# Side-chain changes in a minibinder against a histidine phosphatase family protein

The target is a histidine phosphatase family protein from Bacteroidota.

Target sequence: MKLYLIRHGQPEIDLYAGFPGPKLGLVGKQQAKHICSILQSKNIYRLFASDYIRVIETLEPLLFAAPMIQHSSAIALRERENEHESHESLVFRVQSWFTNNIHALTCDNTAIFSHCGPINMILSYLDPERVLIKYPFEDQYKCLTPTGGLWELEFDGNTLTRGELIFDGKVQNFSYLHGNG

Starting binder sequence: GSISPERMSDFVQEVDRLLEAGNKEEVARLFLKYGKREGSVEDLARKMFGKRAPEVLEAVKEQIEMEQ

Modelled complex:
């Protein structure tokens, strides 16, 4: 089984927007299309997602391209609110959700669309010694996943065997956000 | 209200992208827009970029002054 973890694409900058925003910006929409192009070949059977609009917009191209994917929202996959939620609360809700909903499947792959904090908690839960997963990115806020970043995690039964960031969110080398291929 | 670490990370990533693209005008616009609420452009930069704040401010200081 393979598990895919996706951080939402780059949002519009609105520092004080509450739930459900902010929405994706132009770069974020391009990242969402690229994530779709990668995931279409990965035999995704089901996906789970945070219900923030930036997360939903990141997964939308995939759902349009593959409408047979079973999908559900999970409040447990939301980002940590400011200081209103403790770090321990975030760890508990994400890891409890993960253990209750993610277990060995016979042949089908799962995608989880979420945020920086919840993805960090899943990665740390699965590989606490950092020996199976390669971490090419970490920002000053201890986020291990860039916006639009896509992890591929491989399992033998319930045991993680390896993990890799297979897309780092970089969508092209344009001098502006207008595509030339 | 306060700005979450994720929102600060998103802001930093967007500013870094804009600077890499040479778009100092948009960076200055963001700093002026949010600097007023955080106290000053310098206060915003310190909050968002930490130790990188002097470097980032230096990169756009002339553009910020022209737009004030």
């Amino acid at each position: 089984m393979k598990l895919y973890l996706i951080r939402h694409g780059q949002p519009e900058i609105d520092l004080y927007a509450g739930f459900p925003g902010p929405k994706l910006g132009l770069v974020g929409k391009q990242q969402a299309k690229h994530i779709c192009s990668i995931l279409q070949s990965k035999n995704i059977y089901r996906l789970f997602a945070s219900d923030y609009i930036r997360v939903i917009e990141t997964l939308e191209p995939l759902l349009f391209a593959a409408p047979m994917i079973q999908h559900s929202s999970a409040i447990a996959l939301r980002e940590r609110e400011n200081e209103h939620e403790s770090h321990e609360s975030l760890v508990f809700r994400v890891q409890s959700w993960f253990t209750n909903n993610i277990h060995a499947l016979t042949c089908d792959n799962t995608a989880i669309f979420s945020h920086c904090g919840p993805i960090n908690m899943i990665l740390s839960y699965l590989d606490p010694e950092r020996v199976l997963i390669k971490y090419p990115f970490e920002d000053q806020y201890k986020c291990l996943t860039p916006t639009g970043g896509l992890w591929e995690l491989e399992f033998d039964g319930n045991t993680l065997t390896r993990g890799e960031l297979i897309f780092d969110g970089k969508v092209q080398n344009f001098s502006y956000l207008h595509g030339n291929g | 209200g306060s700005i979450s670490p994720e929102r600060m990370s998103d802001f930093v990533q967007e500013v870094d992208r804009l600077l890499e693209a040479g778009n100092k005008e948009e960076v200055a616009r963001l700093f002026l827009k949010y600097g007023k609420r955080e106290g000053s452009v310098e206060d915003l930069a310190r909050k968002m970029f930490g130790k990188r704040a002097p470097e980032v401010l230096e990169a756009v200081k002339e553009q910020i002054e022209m737009e004030q």

Every structure and every effect on binding described here is computed rather than measured.

## Helix 1 and the target's charged residues

The first mutant carries S9→D + E26→K, and the predicted outcome is improved binding. In helix 1, binder S9 hydrogen-bonds to target D139, whereas D9 forms a salt bridge with target R7 and rests against C143. Binder position 26, in helix 2, makes no lasting contact in either form. The new charge pair is thus the likelier cause, although the changes are not separated here. Both are kept in the current lead.

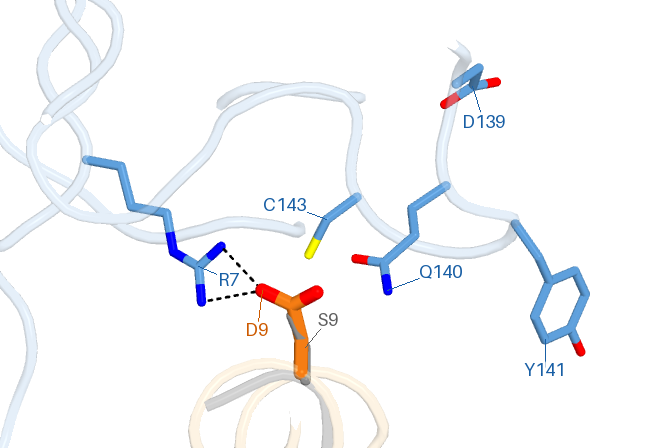
Binder S9→D near target R7, D139 and C143, with the old side chain gray, the new one orange and target residues blue. Only one of the repeated predictions is pictured each time, with dashes for its possible hydrogen bonds; the description keeps to bonds found in a majority of the models.

With P5→G + E14→K present, the binder's hold is expected to loosen sharply. Binder P5 only grazes target R80 and K142, while E14 hydrogen-bonds to target Q10 and lies against I13. The mutant cannot be placed reliably on the target. Glycine may destabilize helix 1, or the charge reversal may be at fault.

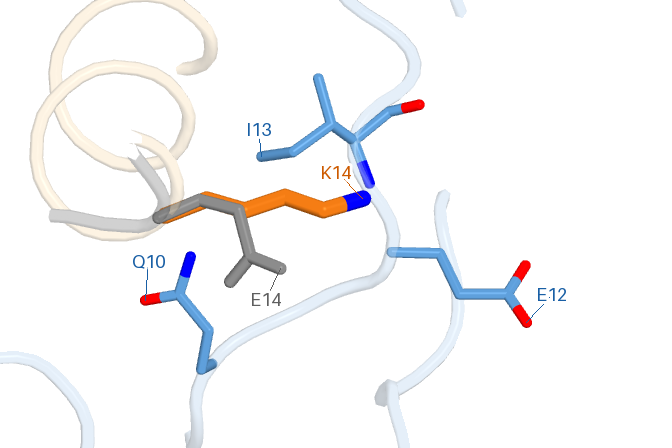
Binder E14→K, overlaid on the earlier design's pose, with target Q10, E12 and I13.

Per the model, R7→G + D10→S greatly impairs recognition. Binder R7 hydrogen-bonds to the backbone of target A17 and G21, and binder D10 pairs with target R7. Glycine merely brushes target L15, serine keeps only the contact with target P11, and the binder shifts. Either loss could remove an anchor for helix 1.

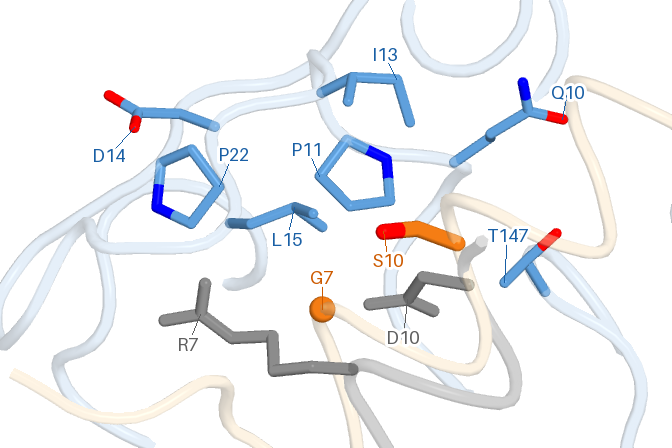
Binder R7→G + D10→S with target Q10, P11, L15 and P22.

The next mutant, Q13→N, is predicted to bind about as tightly as the current lead, which stays in place. Binder Q13 lies against target P146 and T147 and hydrogen-bonds to the latter. The shorter asparagine scarcely reaches target Q10 and T147, suggesting that glutamine's contacts contribute little in this design.

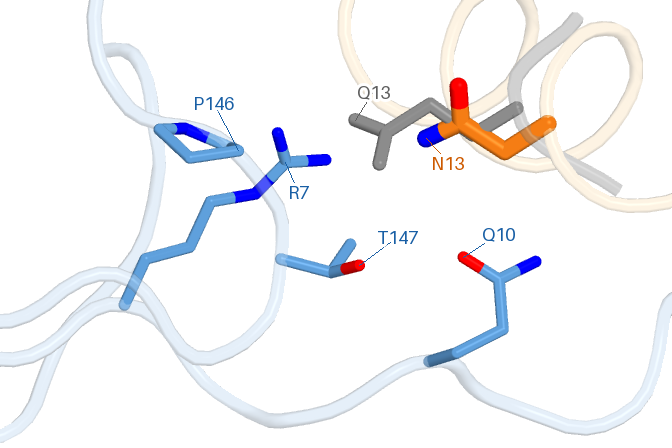
Binder Q13→N with target Q10, P146 and T147.

The change V12→L is made in helix 1, and predicted binding declines. Valine has no persistent target contact, while the longer leucine reaches target Y141. The contacts do not explain why this added packing is unfavorable.

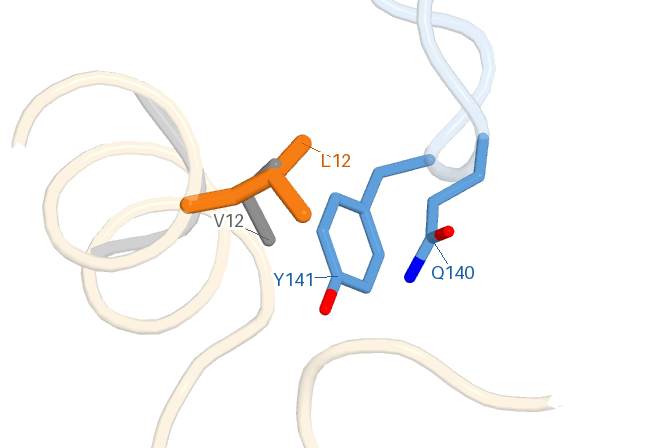
Binder V12→L with target Q140 and Y141.

When M8→A + D9→S is present, the modelled hold loosens. Binder position 8 trades a glancing contact with target K142 for packing against Y141. Binder S9 regains its hydrogen bond to target D139 but gives up the salt bridge to target R7, which binder E6 also loses. This supports a preference for aspartate at position 9, though the alanine may contribute.

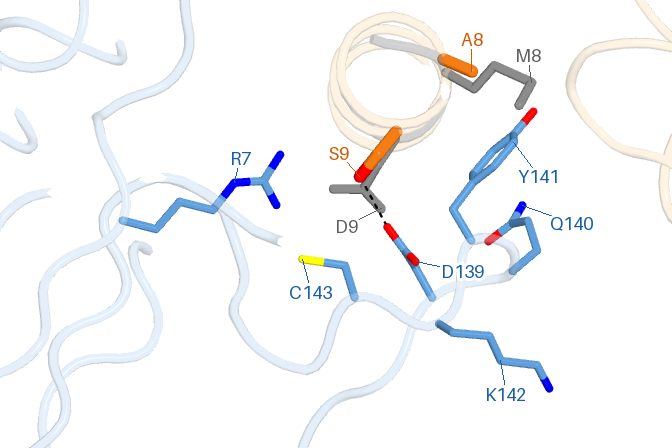
Binder M8→A + D9→S with target R7, D139, Y141 and K142.

## The pocket around target R7, H8 and H115

In the model, E6→V + D10→Y severely impairs recognition. Binder E6 forms salt bridges with target R7 and R54 and hydrogen-bonds to H8, H115 and the C116 backbone. Binder D10 also pairs with target R7. With both replaced, no dependable binding arrangement emerges, plausibly because neither valine nor tyrosine offsets the pocket's positive charge.

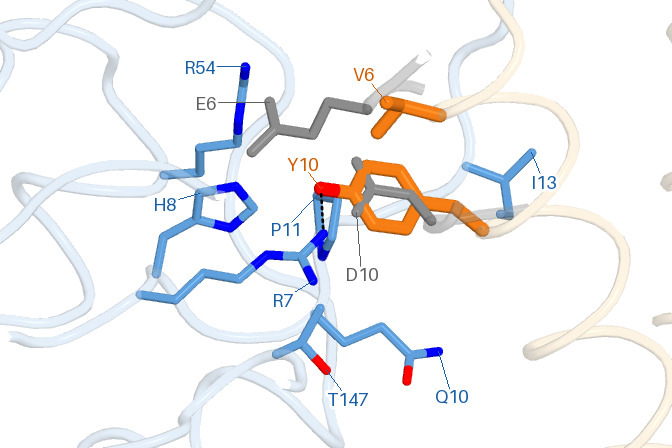
Binder E6→V + D10→Y with target R7, H8, P11 and R54.

Evaluated alone, D10→K gives a far looser predicted binder than the current lead. Aspartate pairs with target R7 and sits against P11, whereas the lysine mutant has no trustworthy placement. A longer, positive side chain beside that arginine probably turns attraction into repulsion.

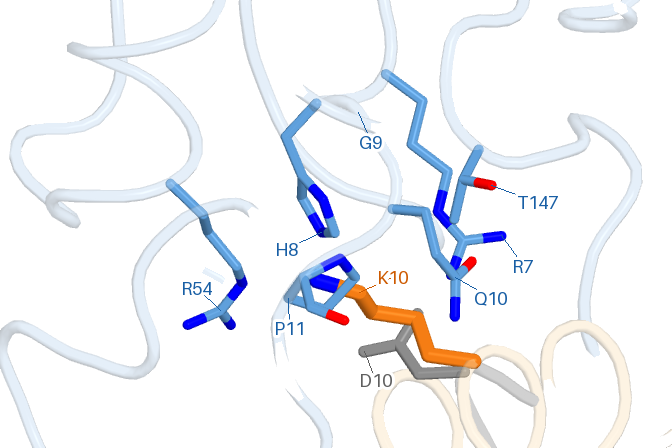
Binder D10→K, overlaid on the earlier design's pose, with target R7, Q10 and P11.

The binder next receives E6→N + M8→L, and the computed outcome is a steep decline. Binder N6 loses glutamate's links to the pocket's arginines and histidines, touching target E79 and hydrogen-bonding to the R80 backbone instead. Binder L8 meets target Y141, and the binder shifts, bringing its D9 near the like-charged target D139. A short, neutral amide seems a poor substitute for glutamate, although the leucine's share is unknown.

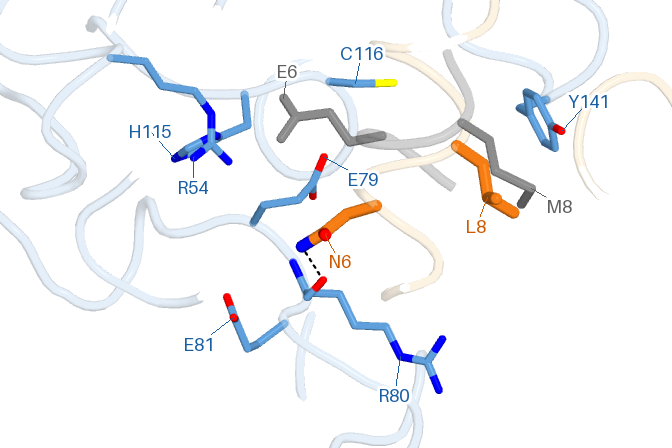
Binder E6→N + M8→L with target R54, E79, R80, H115 and Y141.

## The target loops around L15 and T147

Provided Q13→E + R37→F is present, the hold is predicted to loosen. Binder E13 still hydrogen-bonds to target T147, but binder E6 loses its salt bridge to target R7. In helix 2, R37 lies against target Y16, which F37 hardly reaches, so the two aromatic rings apparently fail to pack. Either change could be responsible.

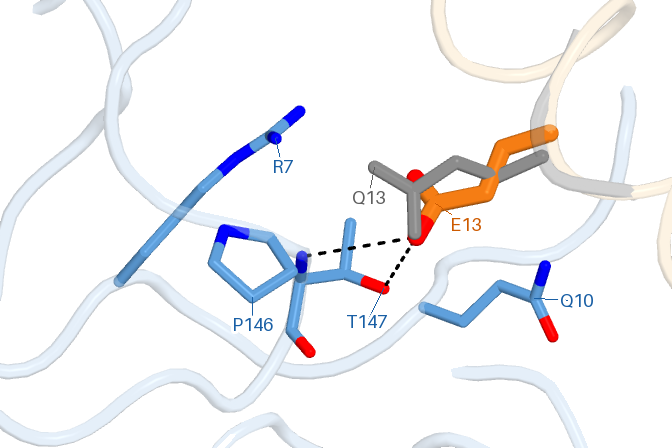
Binder Q13→E with target R7, P146 and T147.

According to the model, R7→Q + D10→I impairs recognition. Binder Q7 hydrogen-bonds to the backbone of target L15 in place of A17 and G21. Binder I10 stays against target P11 but cannot form a salt bridge. The penalty is smaller than for R7→G + D10→S, perhaps because glutamine retains some grip on the loop.

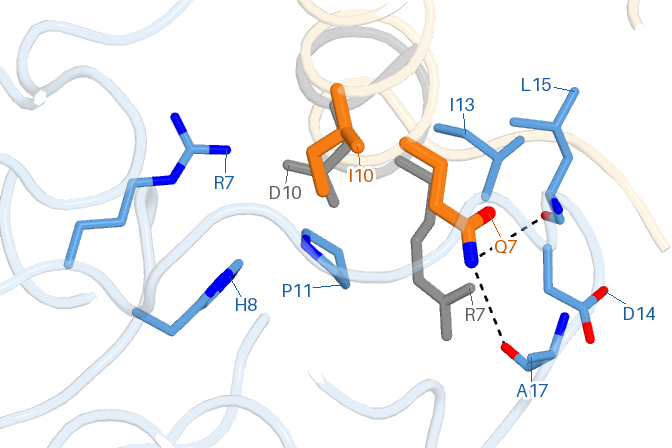
Binder R7→Q + D10→I with target R7, P11, L15 and A17.

The mutant R7→Q + Q13→E is computed to bind much more loosely than the current lead. Binder Q7 keeps a hydrogen bond to the target A17 backbone but loses G21 and P22. The binder shifts, and its E13 pairs with target R7 while its E6 and D9 cease to. The added acid may compete for that arginine once the loop is less firmly held.

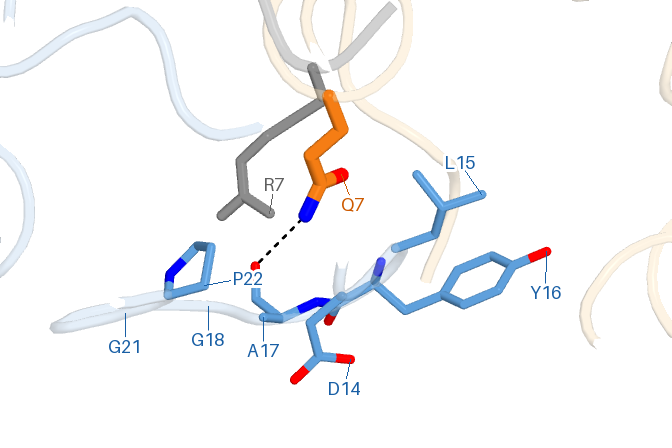
Binder R7→Q with target L15, A17, G21 and P22.

## The ends and middle of helix 1

A single change, P5→M, is made near the start of helix 1, and predicted binding improves. Proline skims target R80 and K142, methionine makes no stable contact, and binder S2 loses its hydrogen bond to target E83. The contacts therefore do not explain the gain, which might reflect a less constrained backbone. This mutant becomes the current lead.

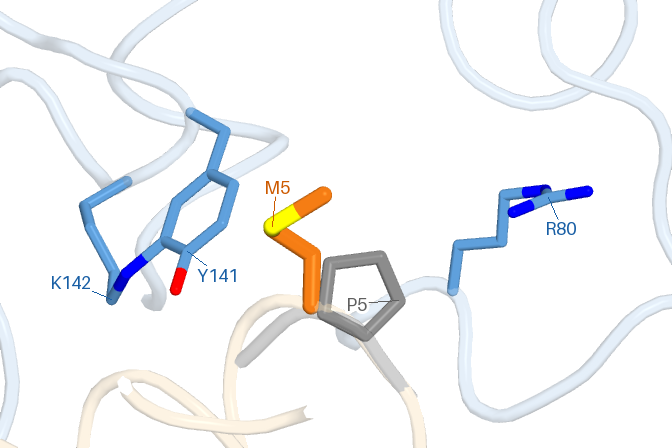
Binder P5→M with target R80, Y141 and K142.

With R7→Q + A21→K in place, the hold is expected to loosen. In the current lead, binder R7 hydrogen-bonds to the backbone of target D14, A17 and G21 and forms a salt bridge with E81. Glutamine bonds to the backbone of target L15 and A17 without a charge pair, and binder K21 only grazes target N173. Every replacement of binder R7 accompanies a decline, which implicates the arginine, though none is tested alone.

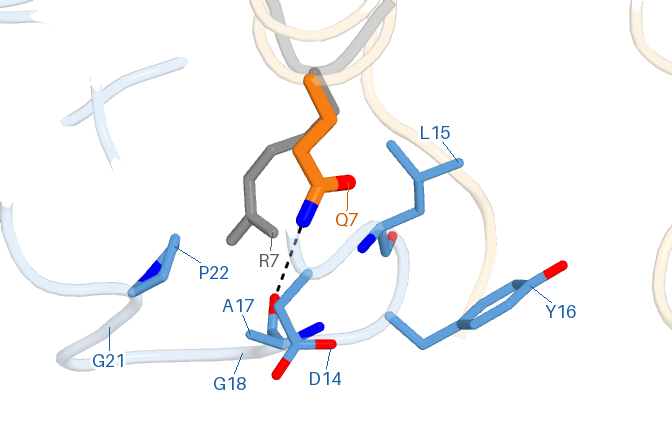
Binder R7→Q with target D14, L15, A17 and G21.

Per the model, R17→F + E25→K enhances recognition. Binder R17 contacts target V27, while F17 lies against both V27 and Q10. Binder position 25, in helix 2, has no lasting contact before or after, and binder K47 gains a backbone hydrogen bond to target K142. A nonpolar ring plausibly suits the valine better than a charged group does, but its effect is not isolated. Both changes enter the current lead.

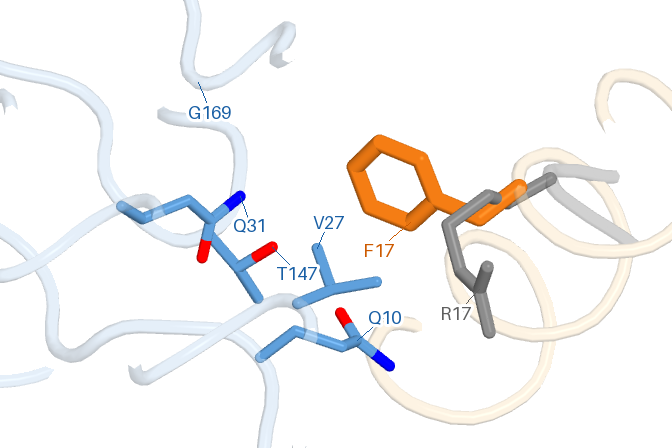
Binder R17→F with target Q10, V27 and Q31.

Next evaluated is I3→V + E14→A, a looser predicted binder than the current lead. In the binder's N-terminal loop, valine preserves isoleucine's contacts with target L15 and Y16. Binder A14 touches target Q10 and I13 but lacks glutamate's hydrogen bond to Q10. Binder D10 and F17 also lose their links to that glutamine, so disruption around it may explain the decline.

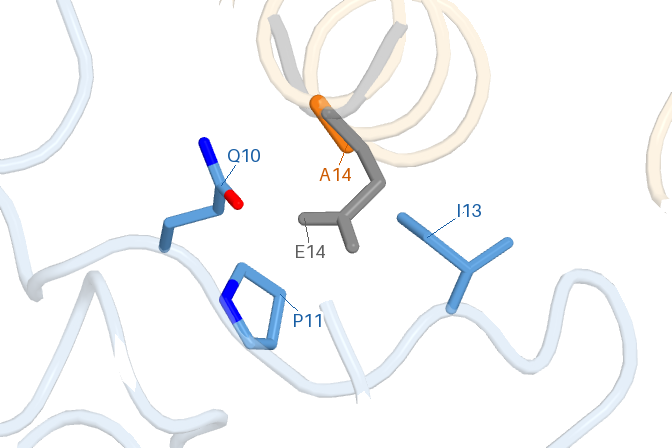
Binder E14→A with target Q10, P11 and I13.

Two starting residues are restored by D9→S + F17→R, and the computed outcome is a large decline. In the current lead, binder D9 pairs with target R7 and hydrogen-bonds to the K142 and C143 backbone. Serine turns instead to target D139 and Y141. Binder R17 keeps target V27 but loses Q10. Since K25 and K26 remain, the result shows that position 9, position 17 or both matter in their own right.

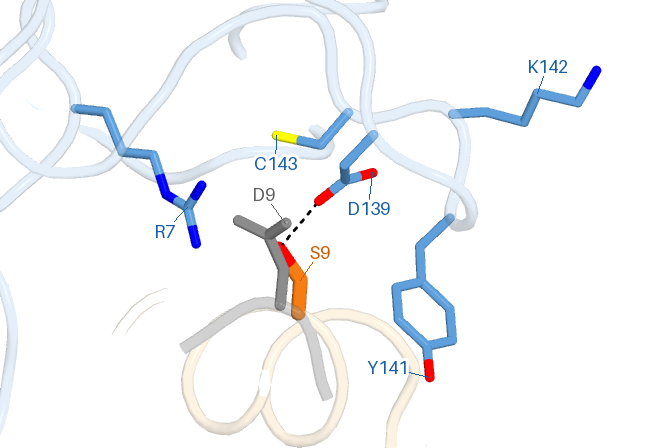
Binder D9→S with target R7, D139, K142 and C143.

Given Q13→K + D16→N, the modelled hold loosens greatly. Binder K13 abandons glutamine's contacts with target Y141, P146 and T147 and brings a positive charge near target R7. Binder position 16 loses only faint contacts with target Q140 and Y141. Because asparagine is tolerated at position 13 in an earlier design, repulsion seems a likelier cause than lost packing.

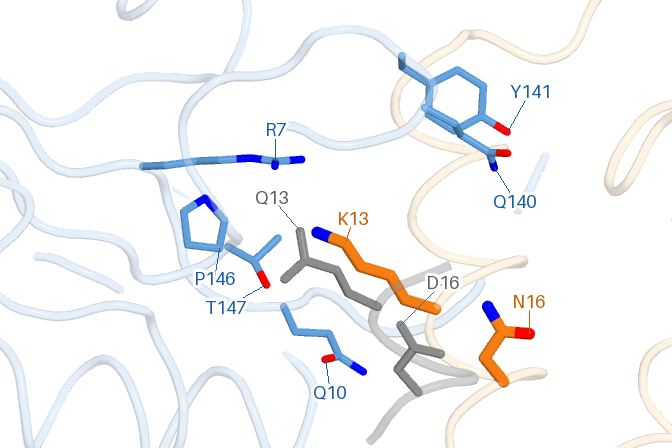
Binder Q13→K + D16→N with target R7, Q140, Y141 and T147.

## The whole interface

The best design overall carries P5→M + S9→D + R17→F + E25→K + E26→K. It is predicted to bind far better than the starting binder, and its interface is modelled with confidence.

Final binder sequence: GSISMERMDDFVQEVDFLLEAGNKKKVARLFLKYGKREGSVEDLARKMFGKRAPEVLEAVKEQIEMEQ

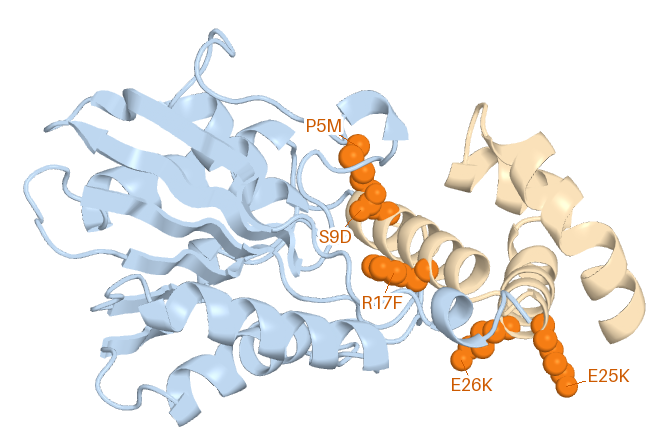
The final complex, with the target pale blue, the binder pale orange and side chains that differ from the start as orange spheres.

The predictions favor a helix 1 that presents acidic side chains at positions 6, 9 and 10 to target R7, with glutamate at 6 also reaching target H8, R54 and H115. They favor arginine at binder position 7, engaging the target's D14–G21 loop and E81. A neutral amide suits binder position 13, glutamate at 14 supplies a hydrogen bond to target Q10, and phenylalanine at 17 covers target Q10 and V27. Methionine is preferred to proline at binder position 5, for reasons that remain unclear. Binder I3, F11, L30, Y34, R37 and M48 add packing along target I13, L15 and Y16, though most are never varied.

The predictions disfavor lysine at binder position 10 and leaf through no benefit from enlarging V12: leucine there weakens modelled binding despite an added contact. On the less direct evidence of paired changes, they also disfavor removing the pocket-facing acids, replacing binder R7 or E14, and placing a charge of either sign at position 13.